The target is a peptidase M15 family protein from Cytophagales, and the sequence used may be just one domain of it. Its binding site combines strand residues, flexible-looking loops and short helical stretches, presenting charged side chains, aromatic rings and exposed backbone.

Target sequence: MKLTDNFFVSEVTCKCGCVLPDDIKANLKKVAKNLEVIRAEIGNKVLNINSGYRCLKHNTKVGGAKASKHMQGIATDIRCKTITPIELAKIIERLMDAGKISKGGIGVYKTFVHYDIRGYKVKF

The starting design was a 92-residue minibinder: KVDDMSESELKKIIKENVNSAAFKSPSAKEKFAIKFARIMQSVFTKNKGKLSFEEKFQKVKKKMLKYVYLFKSELIFSDKMDEFYDIFEKLQ

This is the structural model for those sequences.
Amino acid sequence: MKLTDNFFVSEVTCKCGCVLPDDIKANLKKVAKNLEVIRAEIGNKVLNINSGYRCLKHNTKVGGAKASKHMQGIATDIRCKTITPIELAKIIERLMDAGKISKGGIGVYKTFVHYDIRGYKVKF
Amino acid sequence: KVDDMSESELKKIIKENVNSAAFKSPSAKEKFAIKFARIMQSVFTKNKGKLSFEEKFQKVKKKMLKYVYLFKSELIFSDKMDEFYDIFEKLQ
């Protein structure tokens, strides 16, 4: 049911409705722990998750990347209604630089920010 | 090196690494490949020796945002941009 205090399995599971593998669920819990820190930093505002885990079948069907971080369960695409994607990404970068969240990829888009925990910082 | 690649070379790499499922149509896929290659070549040539790969690719991605409409979704566009970052980083 819950991954962490404010994030549920249903928010990060594959859109196709497939069973969530145990190793992927463990990865998503690590991501969600980082999302809790981000959430606290923005004053406990709601972080909406547009996309979390994508299984191989669904990823292929939608034309996703072959080595997508979403297939590994280490990425989420997130937004907050009252914070622009640019400002949300700056907050994420600040937390990452301070060592408060796991190092990973930060990607800024029109309606959301991509955050992953690949283990090294990259902005794209 | 990516800084020295022609628009034609870049387009070939791009087309080899996309599939039609990501795009609204075959013409959208073709337009994406043309625009991405042209913008890549322009940004990387103009900033050769001046910006890091990461900085150059960020400039490209920012310019590519106006072409999100060619993809079935912004989520898939973002996924492909991350993939192309990795592909071209290995080729630099």

It met the target mainly through its third and fourth helices, with a loop at the edge of the site. Every change below was made to the binder and compared with the current lead, initially this starting design. All structures and binding outcomes here were computed rather than measured.

## Trial 1: Ala21→Ile

Ala21→Ile had a strongly negative predicted effect. This loop alanine had only grazed target residues Thr60 to Gly63, and the variant could not be placed reliably. A branched side chain may have crowded the loop, though such faint contacts explained little.

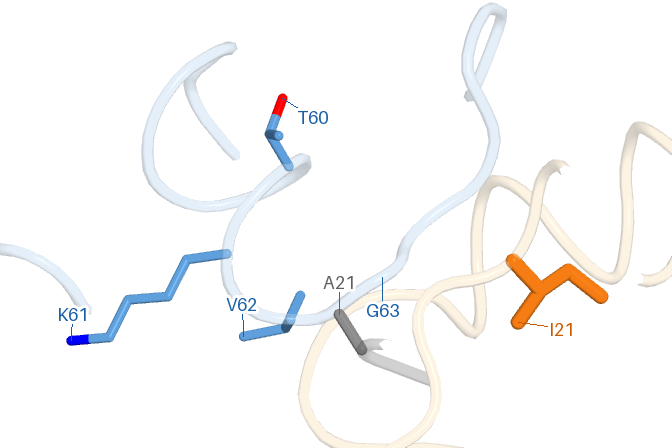
Ala21→Ile overlaid on the earlier pose near target Thr60, Lys61, Val62 and Gly63, with the old side chain gray, the new one orange and target residues blue. Throughout, dashed lines are the polar contacts of just the one model drawn; a bond that most other predictions lack is treated as absent in the text.

## Trial 2: Asp79→Phe

The predicted effect of Asp79→Phe, in helix 4, was strongly negative. The aspartate had formed a salt bridge with target Arg54, hydrogen-bonded to Ser68 and the Ala65 backbone, and rested against Ala65. Phenylalanine can supply neither the charge nor those hydrogen bonds, which probably explains why no dependable binding arrangement emerged.

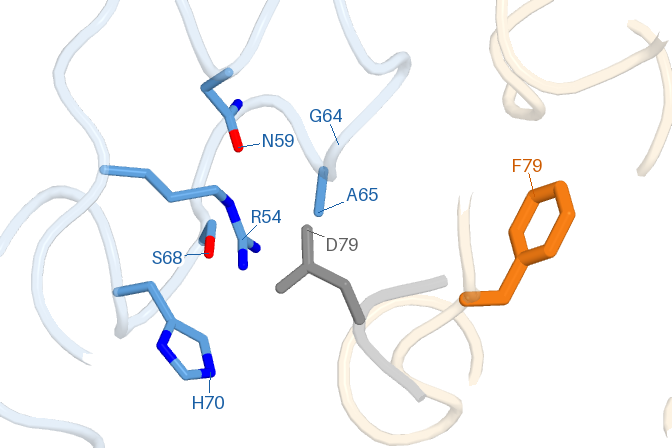
Asp79→Phe overlaid on the earlier pose near target Arg54, Ala65 and Ser68.

## Trial 3: Asp82→Arg

Asp82→Arg, also in helix 4, produced a large negative effect on predicted binding. Asp82 had paired with target Arg118 and leaned on Phe124, while lying close to the like-charged Asp116. Reversing the charge might have suited Asp116, but it would oppose Arg118. The variant's position on the target was uncertain.

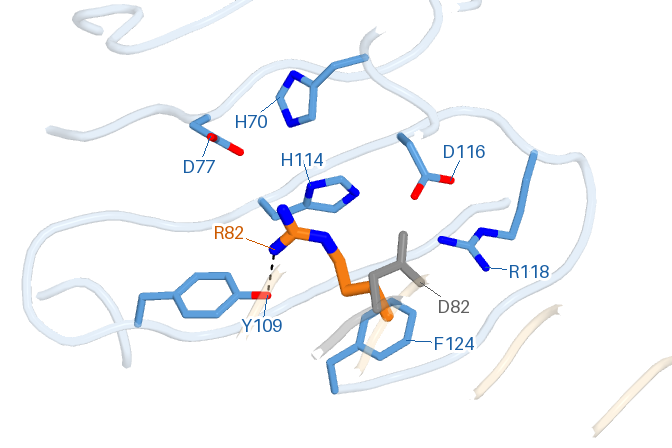
Asp82→Arg with target Asp116, Arg118 and Phe124.

## Trial 4: Glu54→Ala

For Glu54→Ala, the predicted effect was sharply negative. From helix 3, the glutamate had touched target Val122 and hydrogen-bonded to the Lys123 backbone. Alanine is short and nonpolar, so it may have loosened this edge of the interface, but there was no reliable model to confirm that.

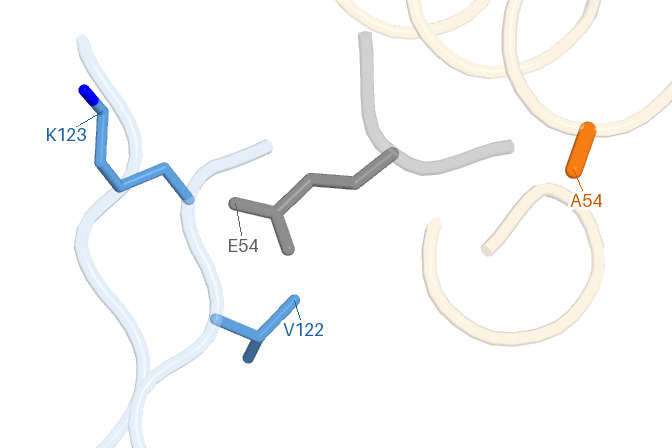
Glu54→Ala overlaid on the earlier pose near target Val122 and Lys123.

## Trial 5: Lys61→Ala

Lys61→Ala was strongly negative in the prediction. This helix 3 lysine had lain against target Tyr109 and Phe124 and hydrogen-bonded to the backbone of Val108 and Phe124. Lysine suits such a spot because its hydrocarbon stem can cover rings while its amine reaches backbone oxygens. Alanine offers neither feature, and the variant found no convincing placement.

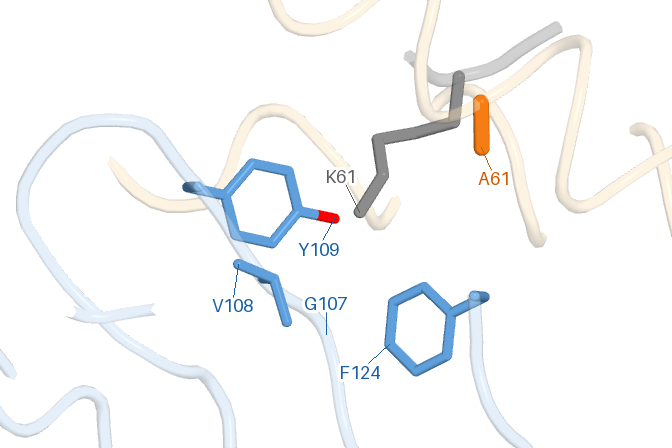
Lys61→Ala overlaid on the earlier pose near target Val108, Tyr109 and Phe124.

## Trial 6: Gln58→Tyr

With Gln58→Tyr, the predicted effect was negative. Glutamine, in helix 3, had contacted both target Lys123 and Phe124, whereas tyrosine kept only Phe124. The rigid ring probably followed the end of the target chain less well than the flexible amide did.

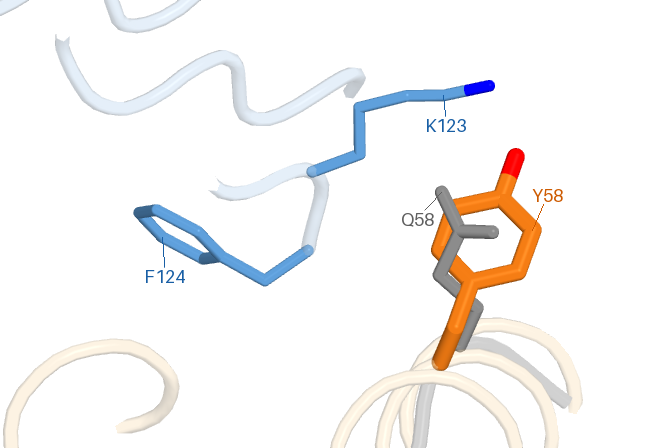
Gln58→Tyr with target Lys123 and Phe124.

## Trial 7: Ala22→Met

A large negative predicted effect followed Ala22→Met. Both the old and new loop residues sat against target Gly63, so the contacts did not explain the result. Methionine added bulk without finding another partner.

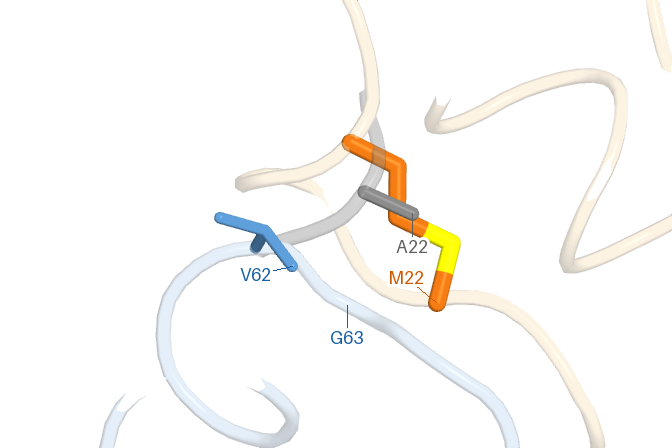
Ala22→Met with target Val62 and Gly63.

## Trial 8: Asp79→Pro

Asp79→Pro had a heavily negative predicted effect. Like phenylalanine, proline lacks the carboxylate that had engaged target Arg54, Ser68 and the Ala65 backbone, and the complex again could not be modelled with confidence. Proline may also have distorted helix 4.

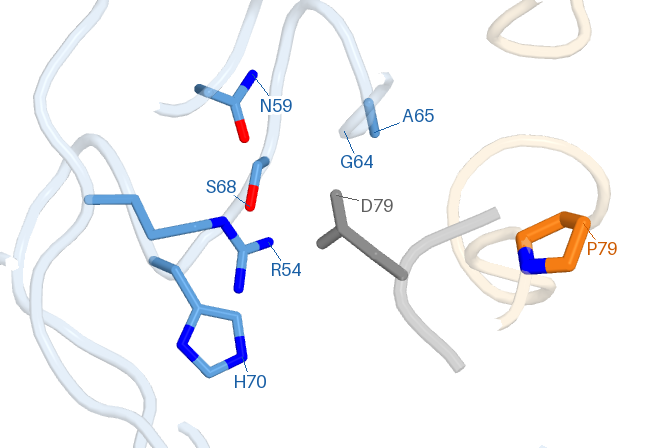
Asp79→Pro overlaid on the earlier pose near target Arg54, Ala65 and Ser68.

## Trial 9: Lys61→Trp

The prediction for Lys61→Trp was strongly negative. Tryptophan merely brushed target Tyr109, giving up the lysine's backbone hydrogen bonds and its Phe124 contact. Binder Glu54 also left target Val122, and binder Leu65 lost target Tyr109 and Lys110. With both a small and a bulky replacement faring badly, lysine's slender reach and amine tip seemed to be what mattered.

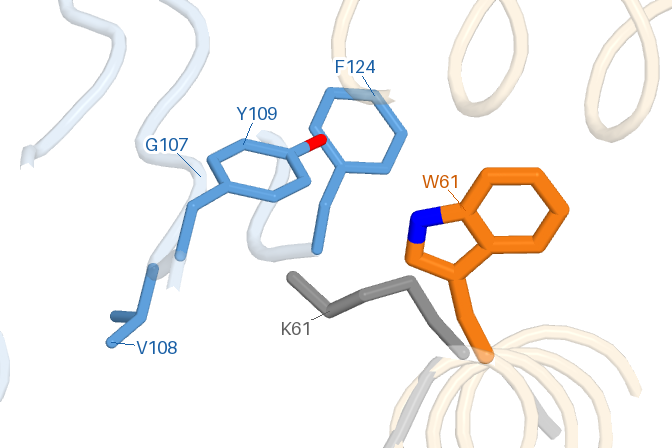
Lys61→Trp with target Val108, Tyr109 and Phe124.

## Trial 10: Asp79→Ala

Asp79→Ala gave a strongly negative predicted effect, and no trustworthy model of the complex. Alanine is small and comfortable in helices, so crowding or helix distortion was an unlikely cause. The shared explanation for all three replacements was probably the loss of the polar network around target Arg54 and Ser68.

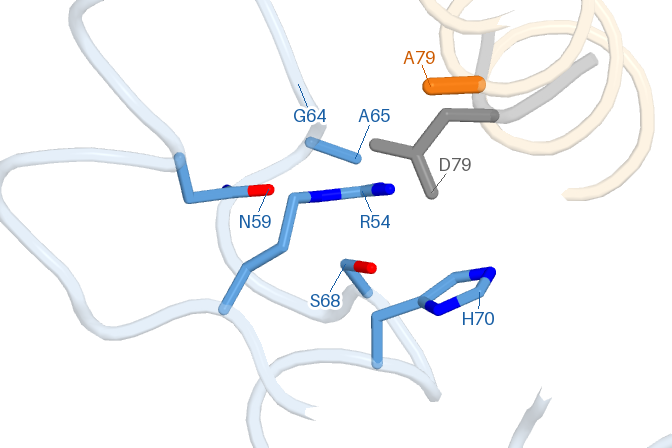
Asp79→Ala with target Arg54, Ala65 and Ser68.

## Trial 11: Ser78→Tyr

For Ser78→Tyr, in helix 4, the predicted effect was large and negative. Serine had nestled against target Tyr109 and Phe112, with its backbone hydrogen-bonded to Tyr109. There may have been no room for another ring, although the variant's placement was too uncertain to show a clash.

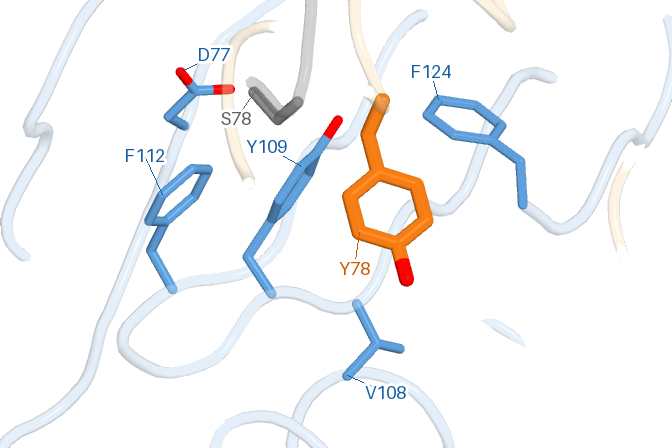
Ser78→Tyr with target Tyr109, Phe112 and Phe124.

## Trial 12: Asp82→Ile

Asp82→Ile was also predicted to have a strongly negative effect, leaving the binding geometry unresolved. A neutral side chain would remove any repulsion from target Asp116, but it would also forfeit the salt bridge to Arg118. Together with the arginine result, this suggested that the bridge was worth more than the repulsion cost.

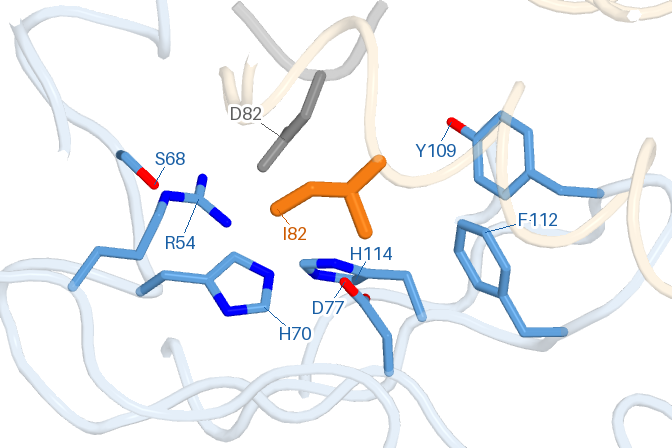
Asp82→Ile overlaid on the earlier pose near target His70, Asp77, Tyr109 and His114.

## Trial 13: Leu75→Asn

Leu75→Asn had a strongly positive predicted effect and became the current lead. The helix 4 leucine had pressed against target Asn50, Ser51, Asp77 and Phe112, a mostly polar patch. Asparagine kept the Phe112 contact and hydrogen-bonded to Asn50 and Asp77, probably satisfying groups that leucine had only covered.

Elsewhere, binder Ile76 gained a contact with target Gly64. The improvement came despite binder Glu54 losing target Val122 and binder Asp86 losing its salt bridge to target Lys69.

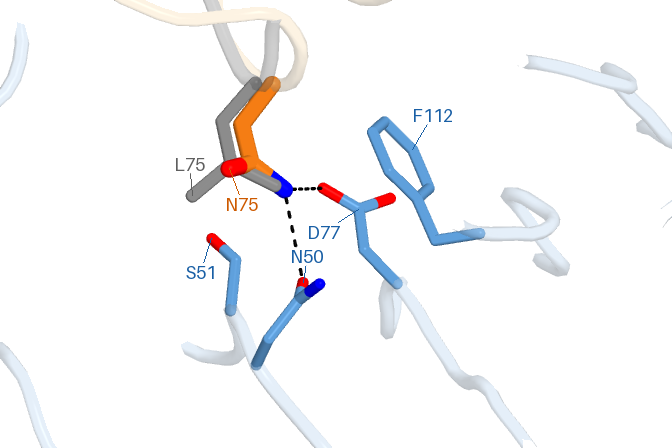
Leu75→Asn with target Asn50, Ser51, Asp77 and Phe112.

## Trial 14: Asp79→Ala

Applied to the lead carrying Asn75, Asp79→Ala had a strongly negative predicted effect. This time the model showed alanine only skimming target Arg54 and Ala65, with the aspartate's polar bonds gone. Binder Glu54 regained target Val122, but binder Gln58, Asn75 and Ile76 lost their links to target Lys123, Asn50 and Gly64, respectively. Asp79 therefore appeared to help seat its neighbours too.

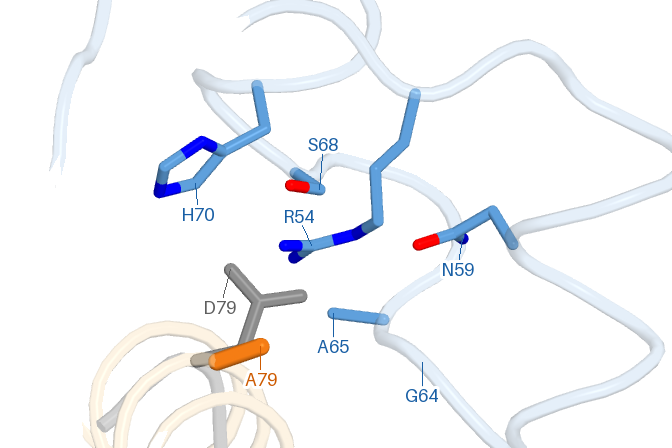
Asp79→Ala with target Arg54, Gly64, Ala65 and Ser68.

## Trial 15: Ile76→Asn

The predicted effect of Ile76→Asn was strongly negative. Isoleucine, in helix 4, had lain against target Val62 and Gly64, and asparagine traded that packing for a hydrogen bond to the Val62 backbone. Binder Asp79 gained contact with target Gly64, but binder Gln58 and Asn75 lost hydrogen bonds to target Lys123 and Asn50. The amide that suited position 75 apparently could not replace nonpolar bulk next door.

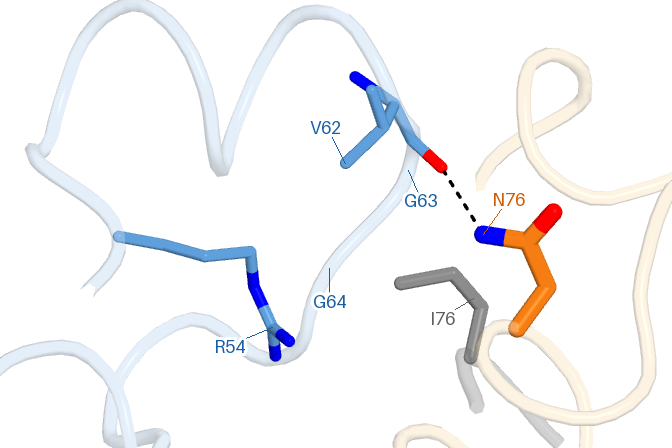
Ile76→Asn with target Val62, Gly63 and Gly64.

## Trial 16: Lys80→Tyr

Lys80→Tyr brought a positive predicted effect, and the design with Asn75 and Tyr80 became the current lead. The helix 4 lysine had scarcely reached target Gly63 and Gly64. Tyrosine hydrogen-bonded to the backbone of both and lay against Gly64 and Ala65. Glycines leave their backbone exposed, which plausibly suits a flat ring with a polar tip.

Binder Asn19 also gained a hydrogen bond to the target Thr60 backbone. Binder Glu83 moved its hydrogen bond from the target Lys66 backbone to that of Ala67, and binder Ile76 lost touch with target Val62.

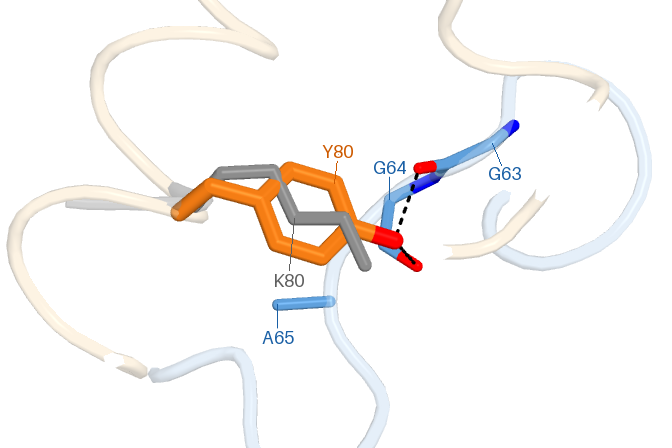
Lys80→Tyr with target Gly63, Gly64 and Ala65.

## Trial 17: Leu65→Gln

Leu65→Gln had an essentially neutral predicted effect and was not carried forward. The helix 3 leucine had rested on target Tyr109, whereas glutamine made only glancing contact with Val108, Tyr109 and Lys110. Binder Glu54 also lost its hydrogen bond to the target Lys123 backbone. Neither interaction seemed essential in this lead, so that bond alone may not explain the earlier Glu54→Ala result.

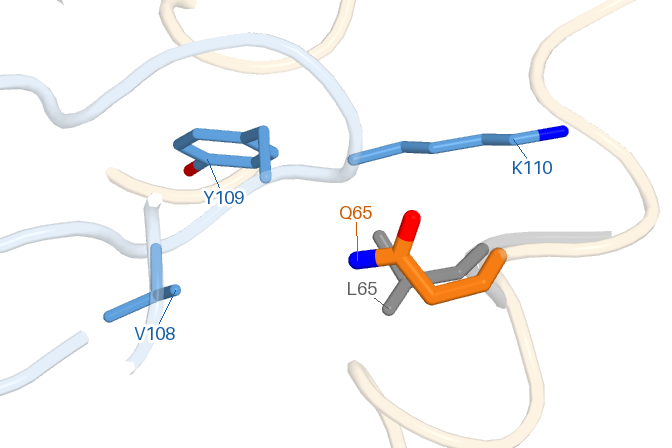
Leu65→Gln with target Val108, Tyr109 and Lys110.

## Trial 18: Tyr80→Asn

With Tyr80→Asn, the predicted effect was negative. Asparagine kept the hydrogen bond to the target Gly63 backbone but lost the bond to Gly64 and the packing against Gly64 and Ala65. Binder Ile76 shifted from target Gly64 to Val62 and Gly63, and binder Glu83 regained its bond to the target Lys66 backbone. Since lysine had also done less well here, tyrosine's broader coverage of the loop was the likely advantage.

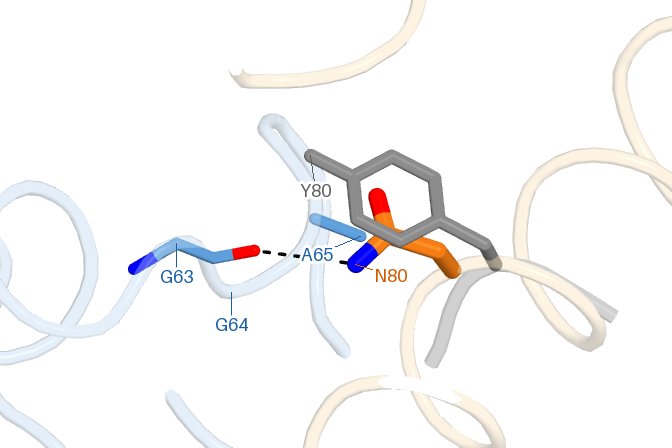
Tyr80→Asn with target Gly63, Gly64 and Ala65.

## What the predictions favor

The best design came from trial 16 and carried Leu75→Asn and Lys80→Tyr. Its predicted binding was far better than the starting design's, and its interface was modelled with confidence.

Final sequence: KVDDMSESELKKIIKENVNSAAFKSPSAKEKFAIKFARIMQSVFTKNKGKLSFEEKFQKVKKKMLKYVYLFKSENIFSDYMDEFYDIFEKLQ

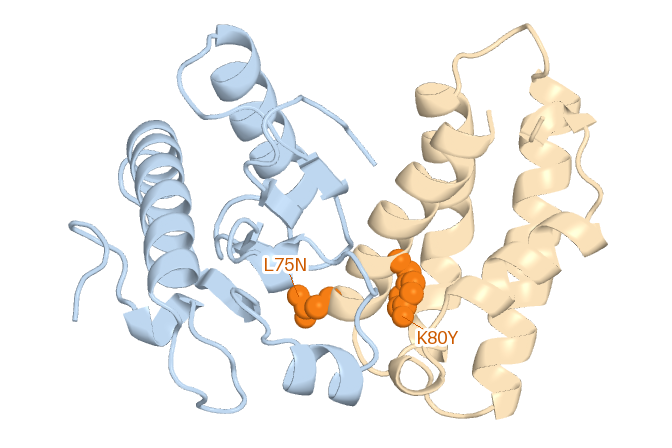
The whole final complex, with the target pale blue, the binder pale orange and the changed side chains, Asn75 and Tyr80, as orange spheres.

The predictions favor a binder whose helix 4 matches the target's polar groups: aspartate at 79 for target Arg54 and Ser68, aspartate at 82 for target Arg118, and asparagine at 75 for target Asn50 and Asp77. Around these, they favor a small residue at 78, nonpolar bulk at 76, and tyrosine at 80 along the target's glycine-rich loop. Binder Glu74 also hydrogen-bonded to target Lys110 and Thr111, but its importance was never tested.

On helix 3, they favor lysine at 61 to reach the backbone beside target Tyr109 and Phe124, with glutamine at 58 and glutamate at 54 facing the end of the target chain. Position 65 tolerated either leucine or glutamine.

The changes to avoid, by these predictions, are removing the charge at binder positions 54, 61, 79 or 82, putting large rings at 58, 61 or 78, swapping Ile76 for a small amide, and enlarging the loop alanines at 21 and 22.